Student: The target is a CBM2 domain-containing protein from Actinomycetes.

Target sequence: MTVKNTGQSAIDGWQLTWSYPGGQRVTSAWNATVTQSGAAVVARNTDWNRAIAPGATASFGVQGSLSGNNPSPAAFALNGSVCD

Starting nanobody: EVQLVESGGGVVQPGGSLRLSCAASGFTFSNYNMYWYRQAAGIERELIAYILSNGGTNYVDSVKGRFTISRDNSENTMYLQMNSLRAEDTGLYYCARYSSPGPNVIIYGRPPSHWGQGTLVTVSS

Predicted complex (target, then binder):
Amino acid sequence: MTVKNTGQSAIDGWQLTWSYPGGQRVTSAWNATVTQSGAAVVARNTDWNRAIAPGATASFGVQGSLSGNNPSPAAFALNGSVCD
Amino acid sequence: EVQLVESGGGVVQPGGSLRLSCAASGFTFSNYNMYWYRQAAGIERELIAYILSNGGTNYVDSVKGRFTISRDNSENTMYLQMNSLRAEDTGLYYCARYSSPGPNVIIYGRPPSHWGQGTLVTVSS
């Protein structure tokens, strides 16, 4: 996953949240600390990628398991603000 | 209801220019980031450029320096000026927006929720 800061202020510390609609479960993650409670997933920055300057990006990955289809999450939010 | 209507497509020779328009209605246009996608035959729609609610712009490498995106919030219209057109620029051009007003974060690879009908651009000698 790659997220871009399109605002005018730097992001220092980020938390990306989403909800899996199809019972997907995160099994591994890299470049982020990921936790999951039911359908709700939280990805938090590492020590070294916490800062995202205006116009800059951060990338991280998750791998998950599923028992059926793999529908996409309806929305993502970063620090509580809905993303494009 | 949200409407996005593209216009300005046509047939042009390589090296030529076209200006596309996206007329928007049914929402507060000035609050939304707006996106241009294109689709060549047999290929998925690809993002080519976007313009943020604050006017900031971004382009993919294949069009950078040749295409210019702009917006006129008083006319609820986004534009794409396409110069130095090439055969590979042929395709349907779509304007699009996401569900929410202009956030400060974009997630690449996540498709927009609202699309226009598209306007065809054909670049051939």
């Amino acid at each position: 996953m790659t997220v871009k800061n399109t605002g005018q202020s730097a992001i220092d510390g980020w938390q990306l949240t989403w909800s899996y609609p199809g019972g997907q479960r995160v099994t591994s993650a890299w470049n982020a600390t990921v936790t999951q409670s039911g359908a709700a997933v939280v990805a938090r920055n590492t020590d070294w990628n916490r800062a995202i300057a205006p116009g800059a990006t951060a990338s991280f990955g998750v791998q998950g398991s599923l028992s059926g289809n793999n529908p996409s999450p309806a929305a993502f939010a970063l620090n509580g603000s809905v993303c494009d | 209801e949200v409407q996005l209507v593209e216009s300005g497509g046509g047939v042009v020779q390589p090296g030529g220019s076209l200006r596309l328009s996206c007329a928007a209605s049914g929402f507060t246009f000035s609050n939304y980031n707006m996106y241009w996608y294109r689709q060549a035959a047999g290929i998925e729609r690809e993002l080519i450029a976007y313009i943020l609610s604050n006017g900031g712009t971004n382009y993919v490498d294949s069009v950078k320096g040749r295409f210019t995106i702009s917006r006129d919030n008083s006319e609820n219209t986004m534009y794409l000026q396409m110069n130095s057109l090439r055969a590979e620029d042929t395709g349907l051009y779509y304007c699009a927006r996401y569900s929410s007003p202009g956030p400060n974060v974009i997630i690449y690879g996540r498709p927009p929720s609202h699309w226009g009908q598209g306007t065809l651009v054909t670049v051939s000698s």

Tutor: All structures and binding effects here are computed, not measured.

Student: The first round changes the binder's isoleucine 107 to proline and tyrosine 108 to phenylalanine, numbering sequentially along each chain. In CDR3, Ile107 rests on the target's Val3, Phe76 and Cys83 and pairs backbones with Asp84. Tyr108 pairs with the target's Thr2 and lies against Lys4.

Tutor: The variant comes out far behind in the prediction, with no reliable placement on the target. Proline lacks the amide hydrogen used in backbone pairing, which makes it the likelier cause, though the edits aren't separated.

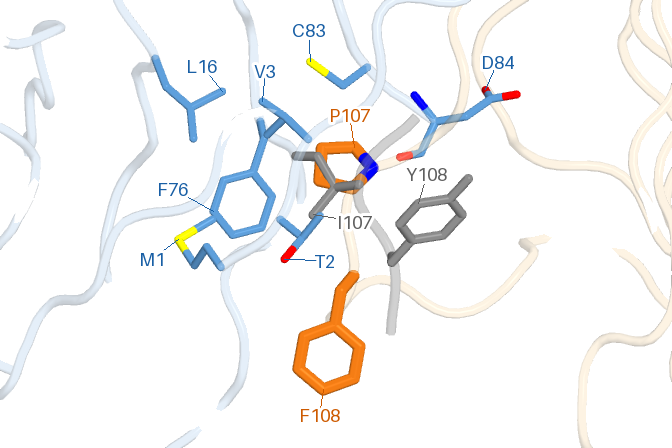
Isoleucine 107 to proline and tyrosine 108 to phenylalanine on the parent's pose near target Thr2, Val3 and Phe76, with old side chains gray, new ones orange and target residues blue. In every panel, a dashed line is a polar contact in that particular model; a bond that most other predictions lack is treated as absent in the text.

Student: What about asparagine 104 to serine with tyrosine 108 to leucine? Asn104 pairs backbones with the target's Thr6 and Gly7, while Tyr108 covers its Thr2 and Lys4.

Tutor: The prediction is about level, and the parent stays. The backbone bonds survive, although packing against the target's Gly7 and Lys4 drops away. These positions may contribute mainly through their backbones.

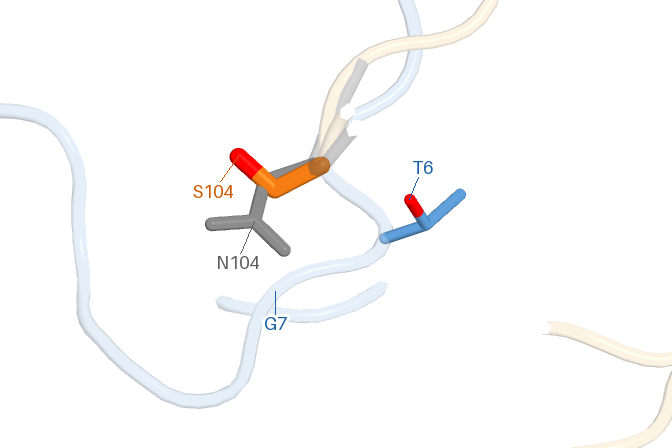
Asparagine 104 to serine beside target Thr6 and Gly7.

Student: Next come serine 100 to valine and tyrosine 108 to glutamine. Ser100 only grazes the target's Val82 and Asp84, and Tyr108 lies over its Thr2 and Lys4.

Tutor: That is a large predicted loss, leaving the binding arrangement uncertain. Since leucine is tolerated at 108, the ring seems dispensable. Glutamine's polarity or valine's branching could be responsible.

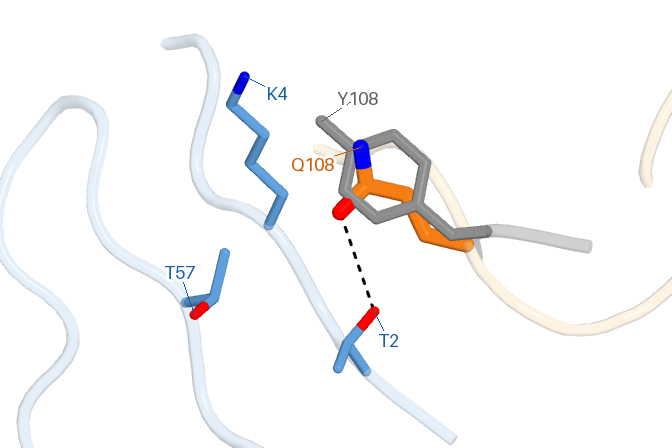
Tyrosine 108 to glutamine near target Thr2, Lys4 and Thr57.

Student: And isoleucine 107 to valine alone, against the target's Val3, Phe76 and Cys83?

Tutor: It is computed to be unfavorable. Valine keeps those neighbors and the backbone bond to the target's Asp84, but with one carbon fewer it probably fills this hydrophobic patch less completely.

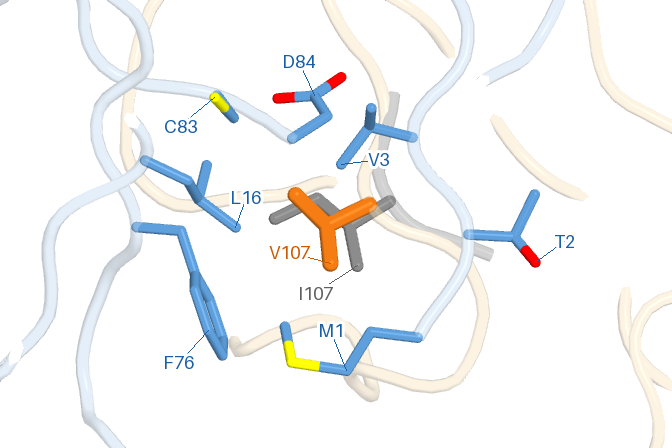
Isoleucine 107 to valine among target Val3, Leu16, Phe76 and Cys83.

Student: The binder's Arg110 hydrogen-bonds to the target backbone at Ala74 and Cys83 and leans on Phe76. How does arginine 110 to glycine fare?

Tutor: It falls far behind in the prediction, and no dependable complex emerges. Glycine has no side chain to reach those partners, and it may also loosen CDR3.

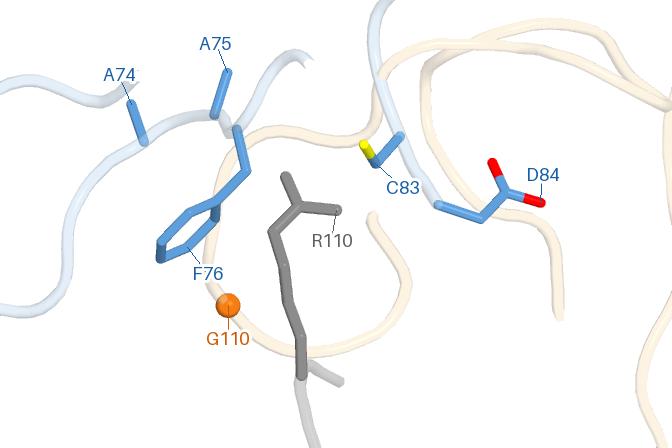
Arginine 110 to glycine, overlaid on the parent's pose near target Ala74, Phe76 and Cys83.

Student: This round combines asparagine 104 to phenylalanine with valine 105 to isoleucine. Asn104 follows the target's Thr6 and Gly7, while Val105 contacts its Leu78 and Cys83 and makes backbone bonds to Thr6 and Asp84.

Tutor: The pair is computed to be strongly unfavorable, without a trustworthy pose. Both edits add bulk where the backbones run close together, so crowding at either is plausible.

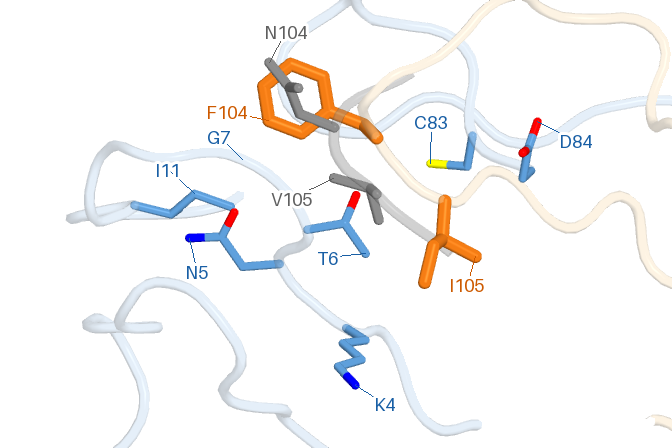
Asparagine 104 to phenylalanine and valine 105 to isoleucine on the parent's pose, near target Thr6, Gly7 and Cys83.

Student: In CDR2, Tyr50 hydrogen-bonds to the target's Lys4, and Asn54 brushes its Thr6 and Gln8. What follows from tyrosine 50 to serine and asparagine 54 to serine?

Tutor: A large predicted loss, with the binder's position unresolved. Ser50 is probably too short to reach that lysine, though the edit at 54 may contribute.

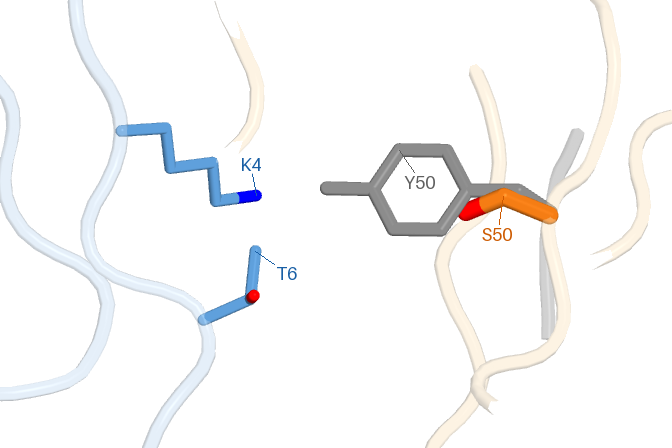
Tyrosine 50 to serine near target Lys4 and Thr6.

Student: What does serine 100 to leucine do alone? The serine hardly meets the target's Val82 and Asp84.

Tutor: The prediction puts it far behind the parent and gives no convincing complex. Such light contacts don't explain the drop. Perhaps there is little room here, or serine supports the loop's shape.

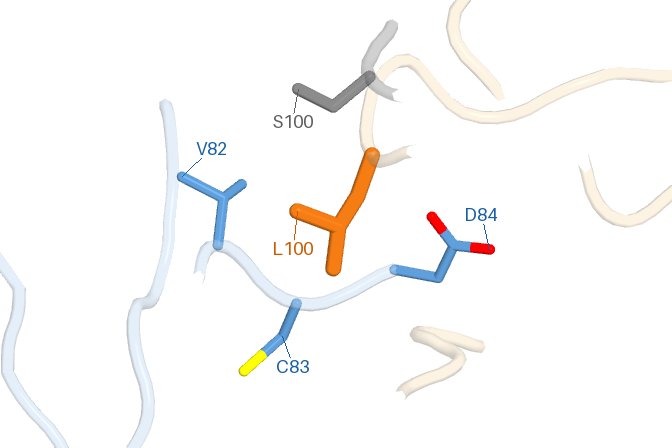
Serine 100 to leucine, set on the parent's pose beside target Val82, Cys83 and Asp84.

Student: Now take asparagine 33 to tyrosine with valine 105 to tyrosine. Asn33, in CDR1, hydrogen-bonds to the target's Asp84, and Val105 sits against its Leu78 and Cys83.

Tutor: Together they are computed to be very unfavorable, and the fit is undetermined. Either aromatic ring could be too large for the space it inherits.

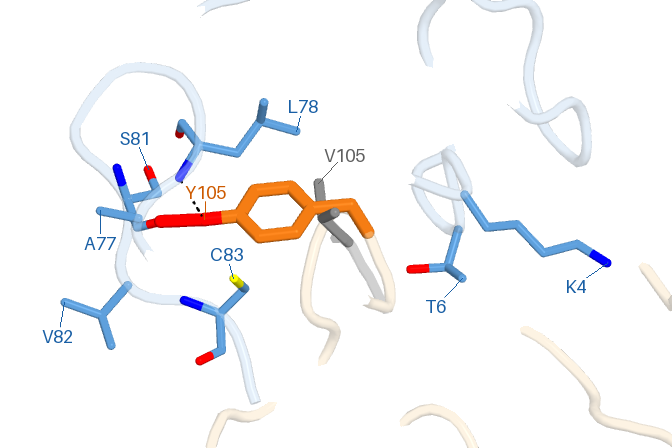
Valine 105 to tyrosine near target Thr6, Leu78 and Cys83.

Student: How about proline 103 to glycine and isoleucine 106 to aspartate? Pro103 touches the target's Cys83 and Asp84 and makes a backbone bond to Thr6. Ile106 rests on that threonine and pairs backbones with the target's Lys4.

Tutor: The predicted loss is large, with no clear pose to inspect. Glycine may make the loop too mobile, while aspartate puts a charge where a hydrophobic side chain lay.

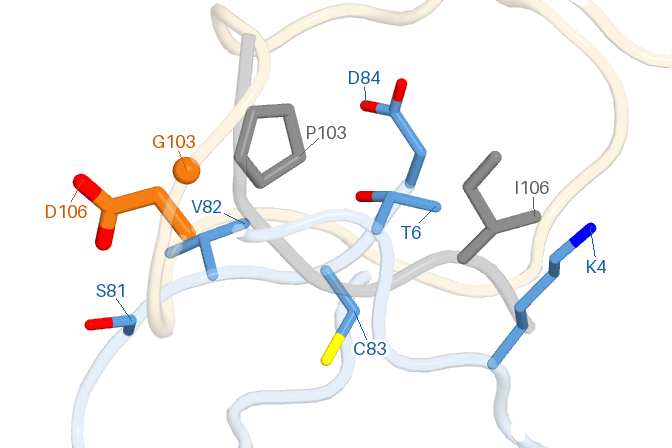
Proline 103 to glycine and isoleucine 106 to aspartate on the parent's pose, near target Lys4, Thr6 and Asp84.

Student: And isoleucine 106 to histidine by itself, beside the target's Lys4 and Thr6?

Tutor: This comes out far behind in the prediction too, lacking a reliable placement. Isoleucine's branched, nonpolar shape probably suits both the extended backbone and the threonine's methyl group better than a polar ring does.

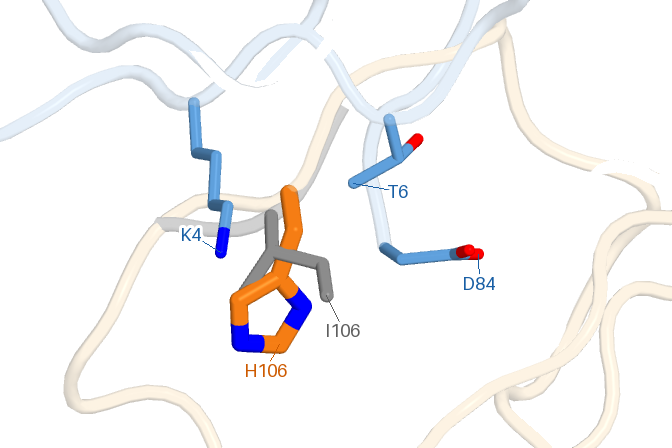
Isoleucine 106 to histidine near target Lys4, Thr6 and Asp84.

Student: Next are asparagine 58 to aspartate and proline 103 to histidine. Asn58, in CDR2, just reaches the target's Lys4, while Pro103 contacts its Thr6, Cys83 and Asp84.

Tutor: The pair gives a predicted gain and becomes the parent. Asp58 forms a salt bridge with the target's Lys4. His103 trades proline's contacts for backbone pairing with the target's Val82, and the backbone of binder Gly102 now bonds to target Asp84. Charge complementarity is an appealing explanation, but neither edit is tested alone.

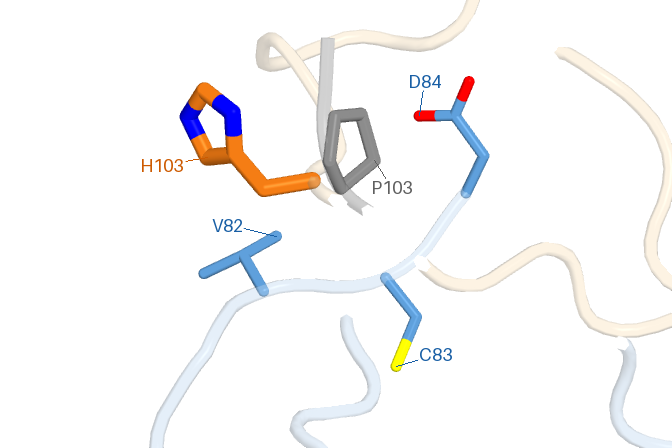
Proline 103 to histidine beside target Val82, Cys83 and Asp84.

Student: With Gly102 making that bond to the target's Asp84, what does glycine 102 to tyrosine do?

Tutor: It comes out behind in the prediction. Tyr102 finds no lasting target contact, and His103 loses its bond to the target's Val82, although binder Arg110 gains packing against Asp84. Glycine may permit a turn that tyrosine resists.

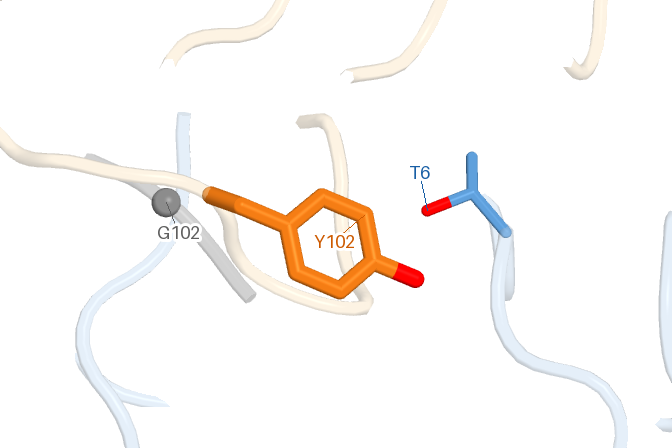
Glycine 102 to tyrosine near target Thr6, with the parent laid onto the new pose.

Student: Consider asparagine 33 to aspartate with isoleucine 106 to valine. Asn33 bonds to the target's Asp84, and Ile106 lies along its Lys4 and Thr6.

Tutor: These are computed to be strongly unfavorable, yielding no credible complex. Asp33 would face another negative charge, so repulsion is likely, and the smaller valine may also cost some packing.

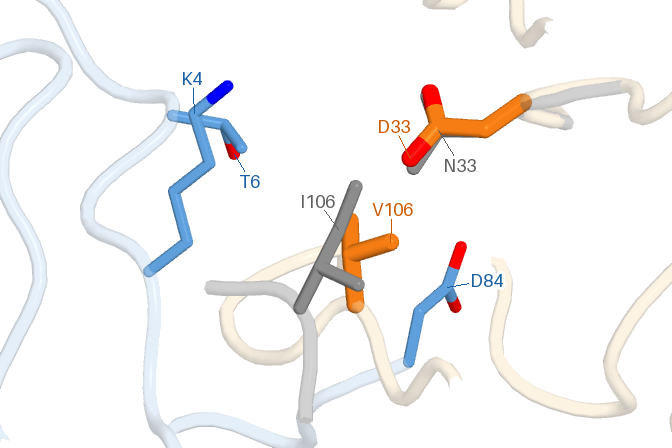
Asparagine 33 to aspartate and isoleucine 106 to valine on the parent's pose, near target Lys4, Thr6 and Asp84.

Student: What of asparagine 104 to glutamine and arginine 110 to tyrosine? Asn104 pairs with the target's Thr6 and Gly7. In this parent, Arg110 bonds to the target backbone at Ala74, Cys83 and Asp84 and touches Phe76.

Tutor: The variant comes out ahead in the prediction, and both edits carry forward. Gln104 keeps asparagine's contacts. Tyr110 bonds to the target's Ala74 backbone and lies against Phe76 and Asp84. Arginine's other hydrogen bonds disappear, as do those from binder His103 to target Val82 and binder Tyr108 to target Lys4. Aromatic packing may outweigh these losses, though glutamine could share the credit.

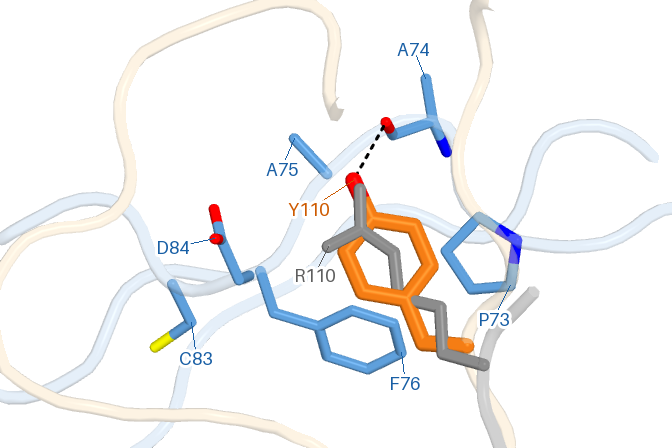
Arginine 110 to tyrosine beside target Ala74, Phe76 and Asp84.

Student: This round has tyrosine 35 to aspartate and isoleucine 106 to glutamate. Tyr35, in CDR1, touches and hydrogen-bonds to the target's Asp84, while Ile106 covers its Thr6.

Tutor: A large predicted loss follows, and the pose is uncertain. Asp35 probably cannot reproduce tyrosine's bond, and both edits add negative charge around an acidic target residue.

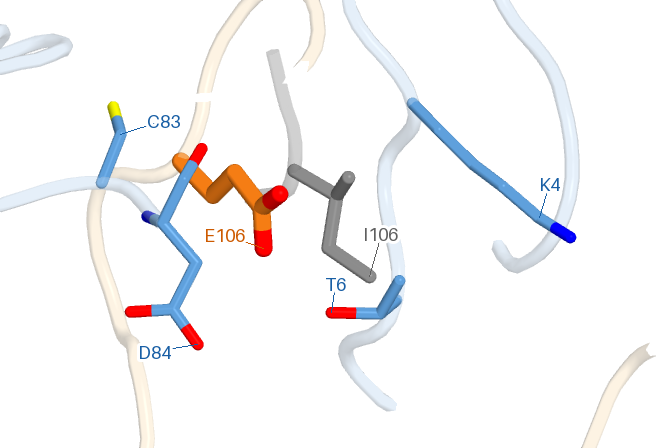
Isoleucine 106 to glutamate, overlaid on the parent's pose near target Lys4, Thr6 and Asp84.

Student: And tyrosine 98 to phenylalanine with isoleucine 107 to threonine? Tyr98, in CDR3, leans on the target's Asp84, and Ile107 now meets its Val3, Leu16, Phe76 and Cys83.

Tutor: They land far behind in the prediction, with no dependable placement. Threonine is smaller and more polar, so it probably suits that patch poorly, in line with the valine result. The hydroxyl lost at 98 might matter too.

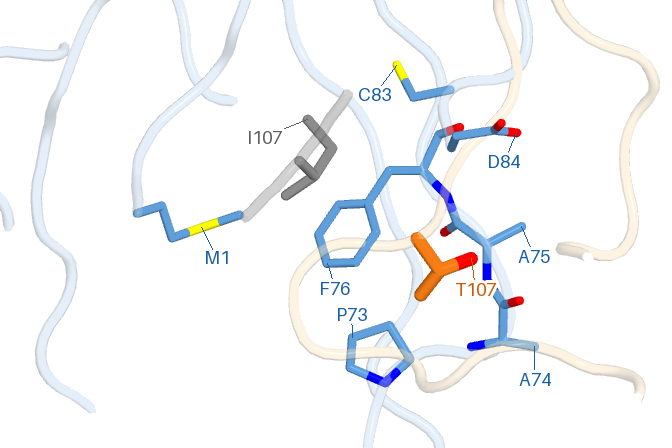
Isoleucine 107 to threonine on the parent's pose near target Met1, Phe76 and Cys83.

Student: What happens with asparagine 33 to glutamate and serine 100 to arginine? Asn33 bonds to the target's Asp84, and Ser100 skims its Val82 and Asp84.

Tutor: The combination is computed to be highly unfavorable, and its contacts can't be trusted. Glutamate may repel that aspartate, and arginine may be too bulky at 100, as leucine seems to be.

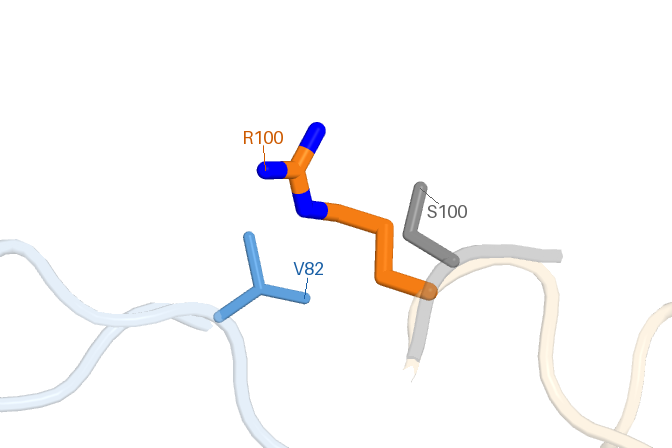
Serine 100 to arginine, placed on the parent's pose beside target Val82.

Student: The binder's His103 now only brushes the target's Thr6 and Val82. How does histidine 103 to threonine compare?

Tutor: It brings a predicted gain and is kept. Thr103 nestles against the target's Cys83 and Asp84 and hydrogen-bonds to the latter. Backbone bonds from binder Gly102 to target Asp84 and binder Val105 to target Thr6 are lost, but the compact hydroxyl-bearing residue apparently fits well enough to outweigh that.

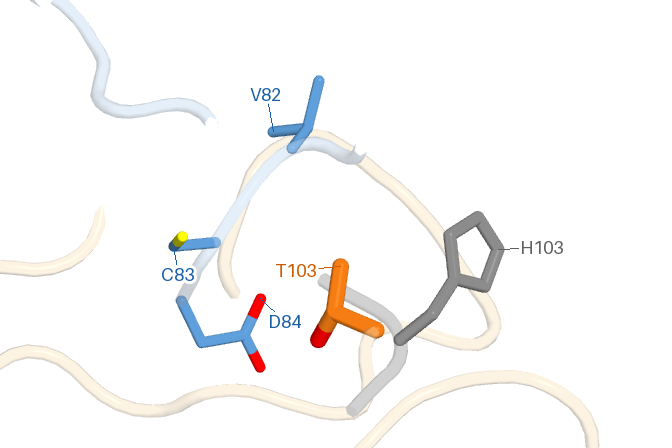
Histidine 103 to threonine beside target Val82, Cys83 and Asp84.

Student: Which design stands highest overall?

Tutor: The one carrying Asp58, Thr103, Gln104 and Tyr110. It comes out far ahead of the start in the prediction, with a confidently modelled interface.

Its sequence is: EVQLVESGGGVVQPGGSLRLSCAASGFTFSNYNMYWYRQAAGIERELIAYILSNGGTDYVDSVKGRFTISRDNSENTMYLQMNSLRAEDTGLYYCARYSSPGTQVIIYGYPPSHWGQGTLVTVSS

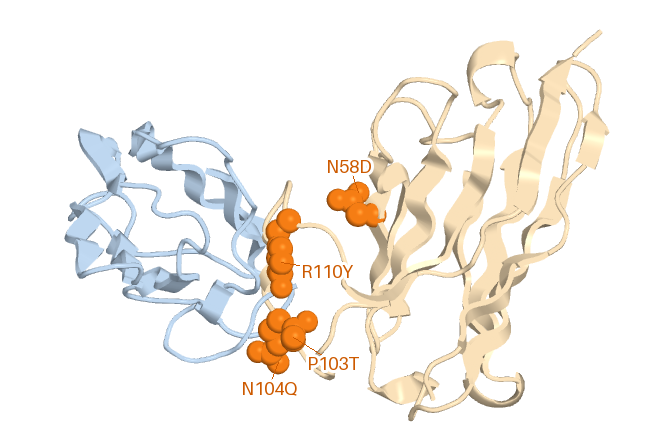
The whole final complex, with the target pale blue, the binder pale orange and side chains that differ from the start as orange spheres.

Student: So what does this target want from a binder?

Tutor: The predictions favor a CDR3 whose residues 104 to 108 pair backbones with the target's Thr2, Lys4, Thr6, Gly7 and Asp84. Branched hydrophobic side chains suit binder positions 105 to 107, especially isoleucine at 107 against the patch around target Phe76. Tyrosine at 110 covers that phenylalanine too, while 104 and 108 allow some variety.

Around the target's Asp84, they favor neutral hydrogen-bonding partners, namely Asn33, Tyr35 and Thr103, with Tyr98 packed alongside. For the target's Lys4, they favor Tyr50 and the negative charge of Asp58.

In the binder, they argue against bulk at 100 or 102, polar residues at 106, a smaller side chain at 107 and glycine at 110. On the less certain evidence of paired edits, they also disfavor acids at 33 or 35, aromatic rings at 104 or 105, and proline within the paired stretch of backbone.